Side-chain changes in a minibinder against an archaeal SCP2 domain

The starting design was a 64-residue, three-helix minibinder that lay with its first and third helices against an SCP2 domain-containing protein from a Hadesarchaea archaeon. All structures and outcomes described here were computed rather than measured.

Target sequence: MFAELANQNEGAKKLMQGWDKVVQFVVDGEDTREFYLEFKGGKVTFHVGKHPHPAFTMIGNKDIMWKLLTREEDATRAFMAKKYSIQGSLADAMKFGKIGQEVAKTAPSFK

Starting design: SLMFARLAEEKYEFVRSRGASPELLSGLRRVIRALREGDEDEFERTIEEVDRLDREIAEFLRSQ

Co-folded model of the target and the binder:
Amino acid sequence: MFAELANQNEGAKKLMQGWDKVVQFVVDGEDTREFYLEFKGGKVTFHVGKHPHPAFTMIGNKDIMWKLLTREEDATRAFMAKKYSIQGSLADAMKFGKIGQEVAKTAPSFK
Amino acid sequence: SLMFARLAEEKYEFVRSRGASPELLSGLRRVIRALREGDEDEFERTIEEVDRLDREIAEFLRSQ
């Protein structure tokens, strides 16, 4: 789980200090699923549902969203191939991307 | 990064089509260039500038 890895990563925790934001995910397709990551107080938690004030939203089908969460596919390459979209704050998307890079440095991929 | 540069380009085209000021458009062009050419040393400065522009875009859209 991303939240568990980020909360244990010192580099990620430093980036999360004072960054109180919500990252929304919308899985297109069958039954639309919505979940979000809440960054608050220097940690991140996972929640099912839709938050009323997300900083930005990532939207894609179940396959691509799973591959991004497990790091099986590069987020930049998938975005440029139009496999998912991002709506909302660009600055917060950049910050989230940096946090993800820190997590990747200390966590093996799931393959 | 090309990904964030593409996102900034999308925001640029959107606000340009809605009549955004030359100042806002100029700031967005500067950020787009920085995101295409940027390295790790410029990241913090670039993100601060992007954050300011995000707020200016939000204000512009609210004034519509």
């Amino acid at each position: 789980m991303f939240a568990e890895l980020a909360n244990q990563n010192e580099g990620a925790k430093k980036l999360m200090q004072g960054w109180d934001k919500v990252v929304q995910f919308v899985v297109d397709g069958e039954d639309t699923r919505e979940f979000y990551l809440e960054f608050k107080g220097g940690k991140v938690t996972f929640h099912v549902g839709k938050h009323p004030h997300p900083a930005f939203t990532m939207i894609g089908n179940k396959d691509i969203m799973w591959k991004l969460l497990t790091r099986e596919e590069d987020a930049t390459r998938a975005f440029m191939a139009k496999k998912y979209s991002i709506q909302g704050s660009l600055a917060d998307a950049m910050k989230f991307g940096k946090i993800g890079q820190e997590v990747a440095k200390t966590a093996p991929s799931f393959k | 990064s090309l990904m964030f540069a593409r996102l900034a380009e999308e925001k640029y085209e959107f606000v340009r089509s809605r009549g955004a000021s030359p100042e806002l458009l100029s700031g967005l062009r500067r950020v787009i260039r920085a995101l295409r050419e940027g390295d790790e040393d410029e990241f913090e400065r670039t993100i601060e500038e992007v954050d300011r522009l995000d707020r200016e875009i939000a204000e512009f859209l609210r004034s519509q």

From binder helix 1, Met3, Arg6 and Leu7 gathered around target Phe79, Phe4 rested on target Leu90, Ala93 and Met94, and Lys11 hydrogen-bonded to the backbone of target Gly88. Leu35 in helix 2 and Phe43, Ile47 and Val50 in helix 3 surrounded target Met94. Binder Asp54 hydrogen-bonded to target Ser89 and to the backbone of Leu90 and Ala91, where a target helix begins.

The first design carried F4M/R6Q/L7W, and its predicted affinity went down. It had no reliable pose, so its contacts were unknown. Methionine removed a ring from the hydrophobic interface, and tryptophan may have crowded the space Leu7 had filled among target Phe79, Ile86 and Leu90, but no single change could be blamed.

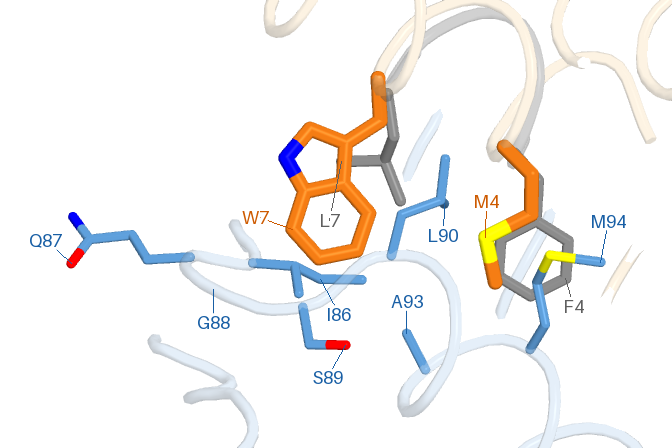
L7W and F4M near target Ile86, Leu90 and Met94, with old side chains gray, new ones orange and target residues blue. Each close-up shows one of several predicted models, with close polar atoms joined by dashes; the discussion ignores those that don't recur across predictions.

With M3L/D54L, the modelled complex weakened, and the binder could not be placed with confidence. Met3 had lain against target Thr76 and Phe79. The change at 54 was chemically the more drastic, since a leucine side chain cannot form the aspartate's hydrogen bonds.

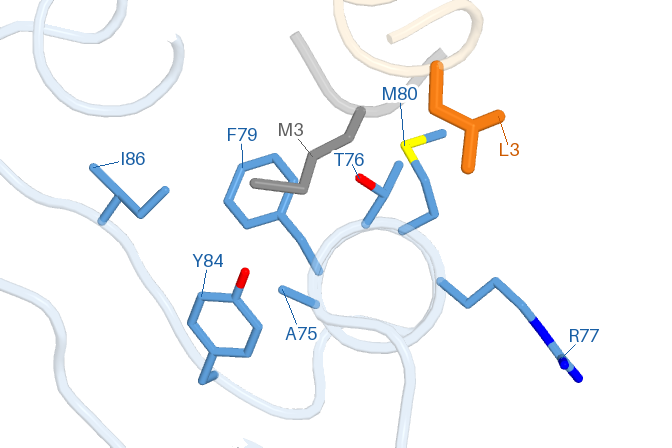
M3L beside target Thr76, Phe79 and Met80.

For L7E/K11L/G27A, the model indicated impaired binding and gave no dependable pose. Glutamate put a charge where Leu7 had met nonpolar target side chains, while leucine at 11 lacked the amino group that had reached target Gly88. Gly27 had made no steady contact.

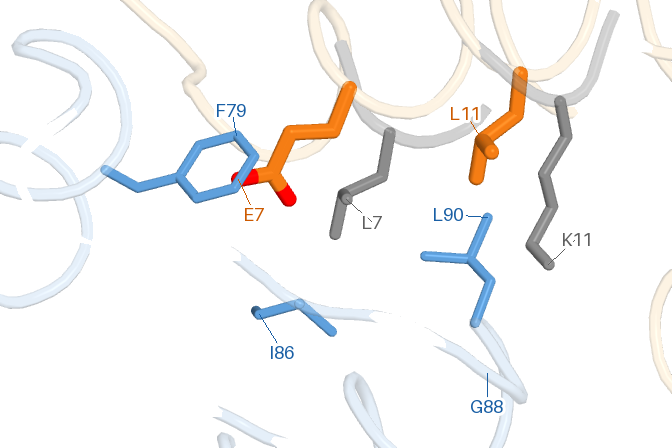
L7E and K11L laid onto the earlier pose, near target Phe79, Gly88 and Leu90.

Predicted affinity also fell for A8F/K11H, whose placement was uncertain. Ala8 had only grazed target Leu90, and there may have been no room for a ring. Histidine may also have been too short to preserve the lysine's bond to target Gly88.

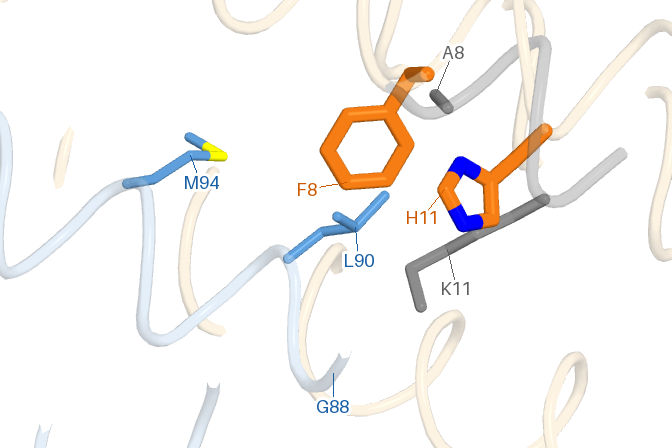
K11H and A8F near target Gly88, Leu90 and Met94.

Owing to V31A/F43E, the modelled complex strengthened, and this became the best design so far. Phe43 had touched target Met94 and Lys98. Glutamate kept the methionine contact and formed a salt bridge with the lysine, although binder Ile47 lost contact with target Ala91 and Lys95. Charge pairing was a plausible cause, but V31A, which made no steady target contact, could also have contributed.

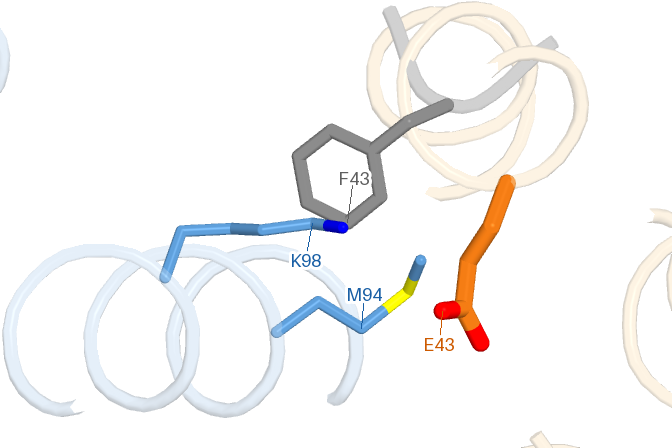
F43E beside target Met94 and Lys98.

Adding G27A gave greatly improved binding in the model, and the change was carried forward. Neither residue at this helix 2 position made steady contact with the target. Alanine favors a helix more than glycine does, so it may have steadied the fold. Elsewhere, binder Phe4 gained contacts with target Gly97 and Lys98, and Ile47 regained target Ala91.

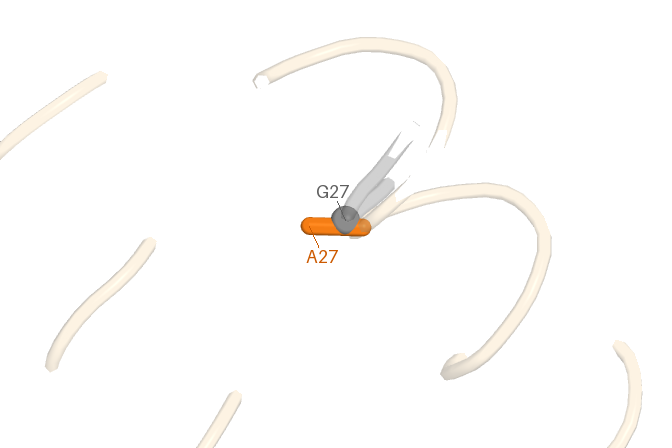
G27A in the binder, with no target residue close enough to be drawn.

Predicted affinity for the R6I/E10Y/D54S design dropped sharply, and no convincing pose emerged. Arg6 had hydrogen-bonded to the backbone of target Phe79, which an isoleucine side chain cannot do, whereas Glu10 had scarcely met that residue. Serine at 54 lacked the aspartate's charge and reach. Either loss of polar contact could have mattered.

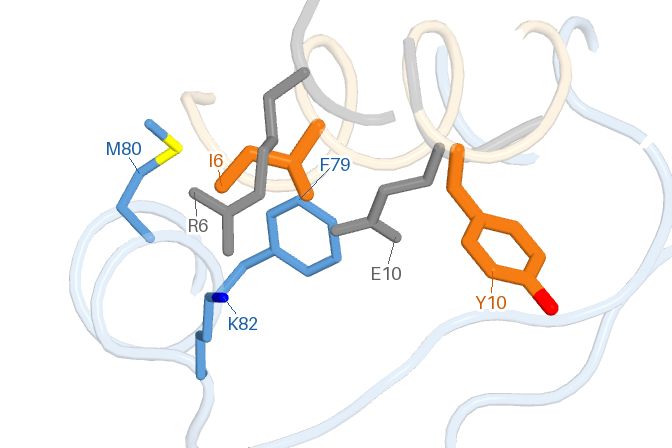
R6I and E10Y laid onto the earlier pose, near target Phe79, Met80 and Lys82.

With F4Y/A8L/E10Y, the computed complex became much weaker. Tyr4 lay on target Leu90 and Met94 without the phenylalanine's contacts to Gly97 and Lys98, and Tyr10 only brushed target Phe79. Binder Leu8 and Leu2 gained packing against target Leu90 and Met80, respectively, but Arg6 lost its backbone hydrogen bond. The added bulk may have displaced helix 1.

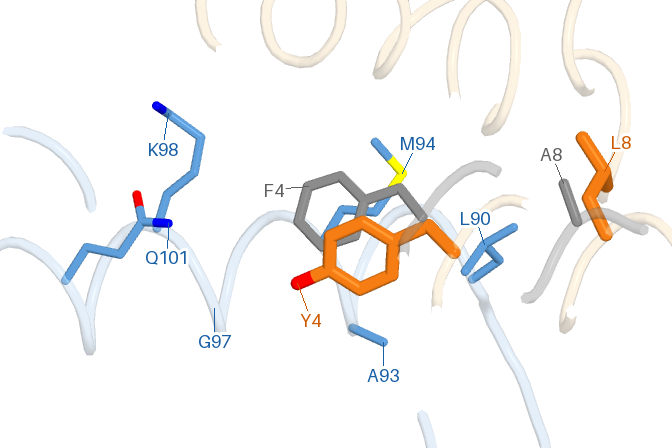
F4Y and A8L near target Leu90, Met94, Gly97 and Lys98.

For D54P alone, the model predicted severely impaired binding and could not settle on a pose. Proline offered no carboxylate to the start of the target helix, and it probably distorted binder helix 3 as well.

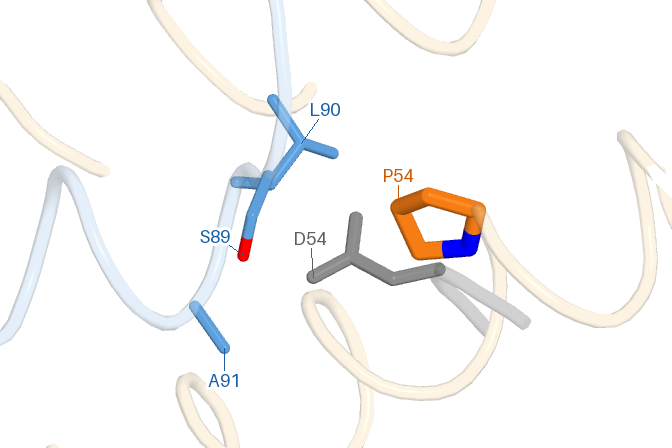
D54P laid onto the earlier pose, beside target Ser89, Leu90 and Ala91.

Predicted affinity went down with I47A. Alanine still touched target Ala91 and Met94 and added Leu90, suggesting that the binder had shifted to fill the space. Binder Phe4 traded target Gly97 and Lys98 for Leu90 and Ala93, and the Glu43 salt bridge disappeared. A new hydrogen bond from Arg6 to the backbone of target Met80 apparently did not compensate.

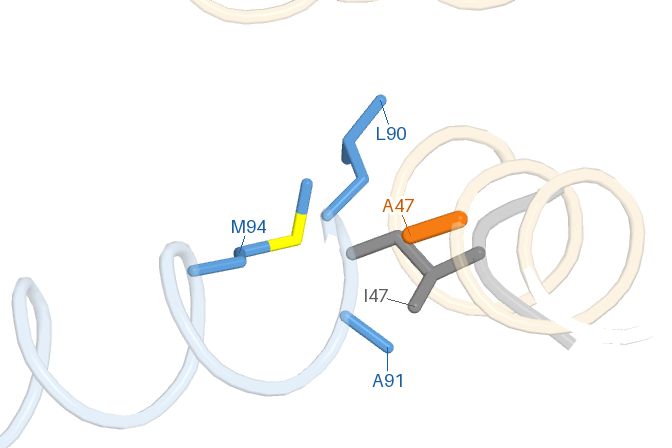
I47A near target Leu90, Ala91 and Met94, with the old binder laid onto the new pose.

Owing to A8L/E43Q/I47S, the modelled complex weakened greatly, leaving its geometry in doubt. Glutamine removed the charge that had paired with target Lys98, serine put a polar group where Ile47 had met target Ala91 and Met94, and leucine added bulk at 8. Their effects could not be separated.

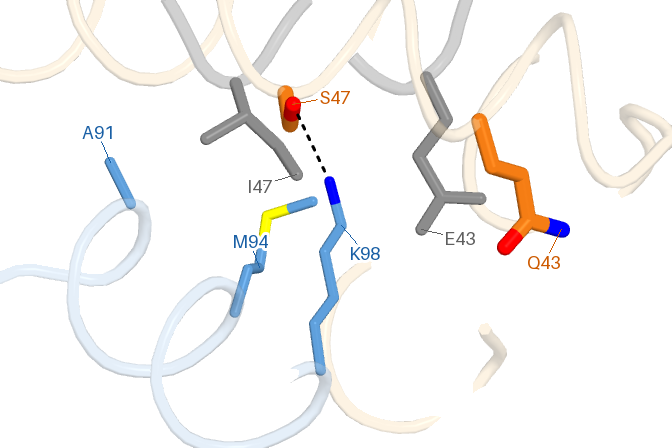
I47S and E43Q near target Ala91, Met94 and Lys98.

The prediction for D54E was strongly impaired binding. Glutamate kept the charge but made no steady target contact, so the bonds to target Ser89, Leu90 and Ala91 were gone. The Glu43 salt bridge was lost too. One extra methylene seemed enough to carry the carboxylate out of position.

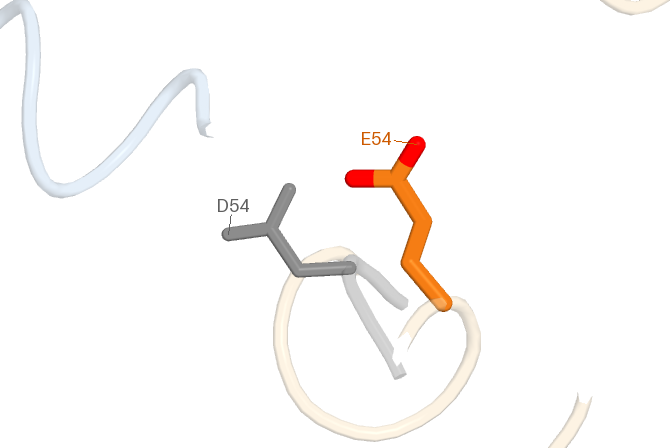
D54E with the old binder laid onto the new pose and no target residue close enough to be drawn.

Predicted affinity for F14E/I47A fell steeply. This time Ala47 only grazed target Met94, and binder Asp51 lost its contact with target Ala91. Position 14 had no steady target contact before or after, so the contacts did not reveal its part in the result.

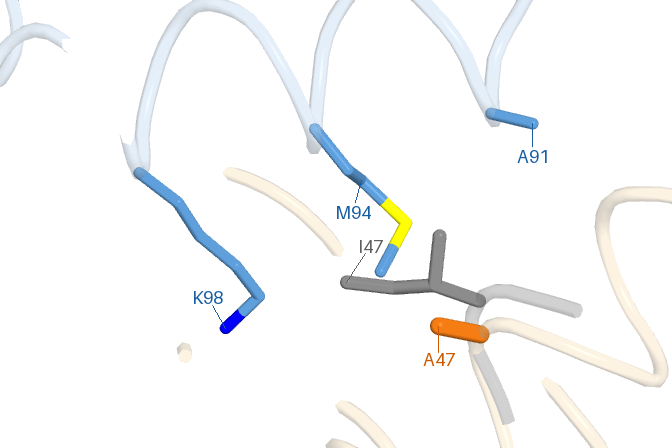
I47A near target Ala91, Met94 and Lys98.

With L7Y, the computed complex was much weaker. Tyrosine retained the leucine's contacts with target Phe79, Ile86 and Leu90 and added a hydrogen bond to the Gly88 backbone, so its own contacts did not explain the loss. The larger ring may have shifted helix 1, since Phe4 left target Gly97 and Lys98 and Arg6 no longer lay against target Lys82.

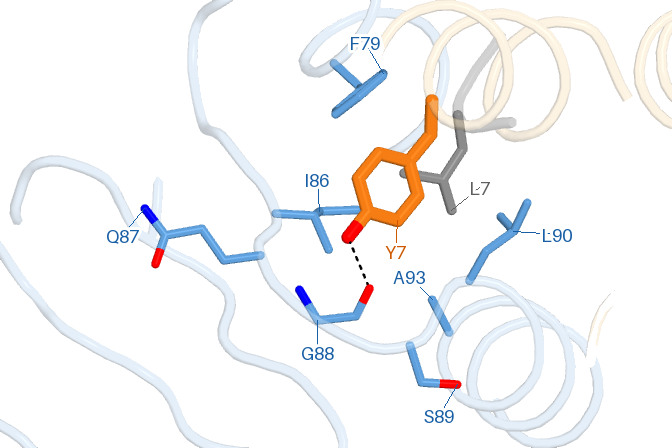
L7Y among target Phe79, Ile86, Gly88 and Leu90.

For L7E/I47L/D54R, the model gave much poorer binding and no trustworthy pose. Glutamate again replaced a leucine in nonpolar surroundings, and I47L reshaped a packing side chain. Arginine was probably ill suited to the start of the target helix, where exposed backbone NH groups favor a negative partner.

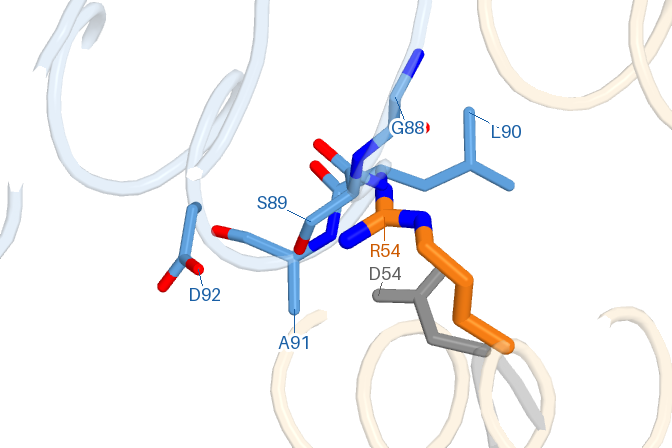
D54R laid onto the earlier pose, near target Ser89, Leu90, Ala91 and Asp92.

Predicted affinity for A20G/I47A/D54E went up, and all three changes were kept. Glu54 only brushed target Gly88, but binder Asp51 took over the hydrogen bonds to target Ser89 and the Leu90 and Ala91 backbone. Ala47 nestled against target Leu90, Ala91 and Met94, while Phe4 and Glu43 lost their hold on target Lys98. I47A and D54E had each been unfavorable alone, so together they may have let helix 3 settle into a new position. A contribution from Gly20, in a loop without steady target contact, could not be excluded.

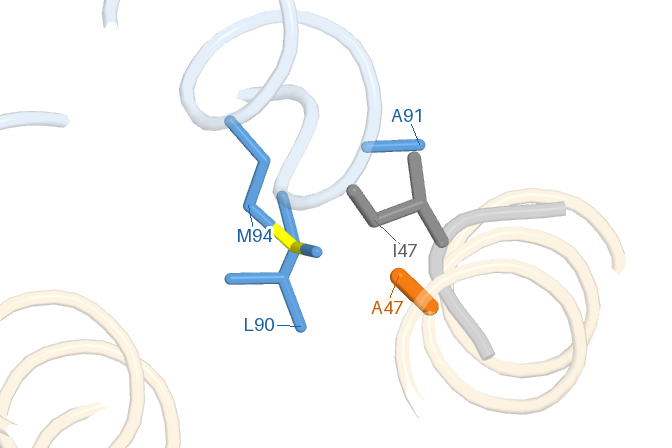
I47A against target Leu90, Ala91 and Met94, with the old binder laid onto the new pose.

This design was the best overall. It carried A20G/G27A/V31A/F43E/I47A/D54E, had a confidently modelled interface, and was predicted to bind far better than the start.

Final design: SLMFARLAEEKYEFVRSRGGSPELLSALRRAIRALREGDEDEEERTAEEVDRLEREIAEFLRSQ

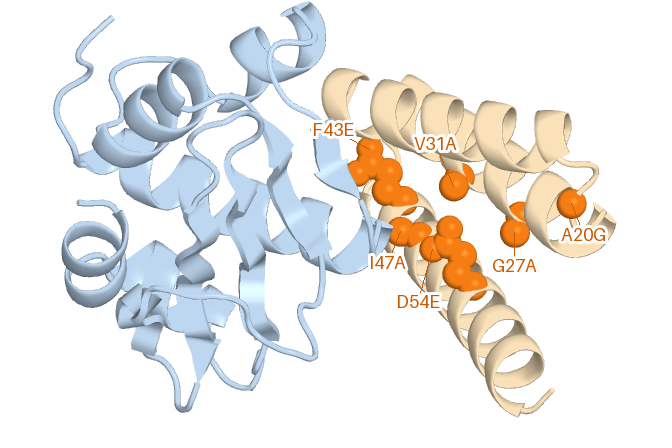
The final complex, with the target pale blue, the binder pale orange and side chains that differ from the start as orange spheres.

The predictions favored a binder that covered target Phe79, Leu90 and Met94 with nonpolar side chains, here Met3, Phe4, Leu7 and Leu35, flanked by the long side chains of Arg6 and Lys11. They also favored an aspartate bonded to target Ser89 and the adjoining backbone, supplied from position 54 alongside Ile47, or from position 51 in the final combination with Ala47. Helix-favoring alanine at 27 helped from outside the interface, and glutamate was accommodated at 43, although its salt bridge was dispensable. The changes to avoid were those seen in designs predicted to bind less well: charge or a large ring at 7, added bulk at 8, and removal of Asp54 without another residue taking over its hydrogen bonds.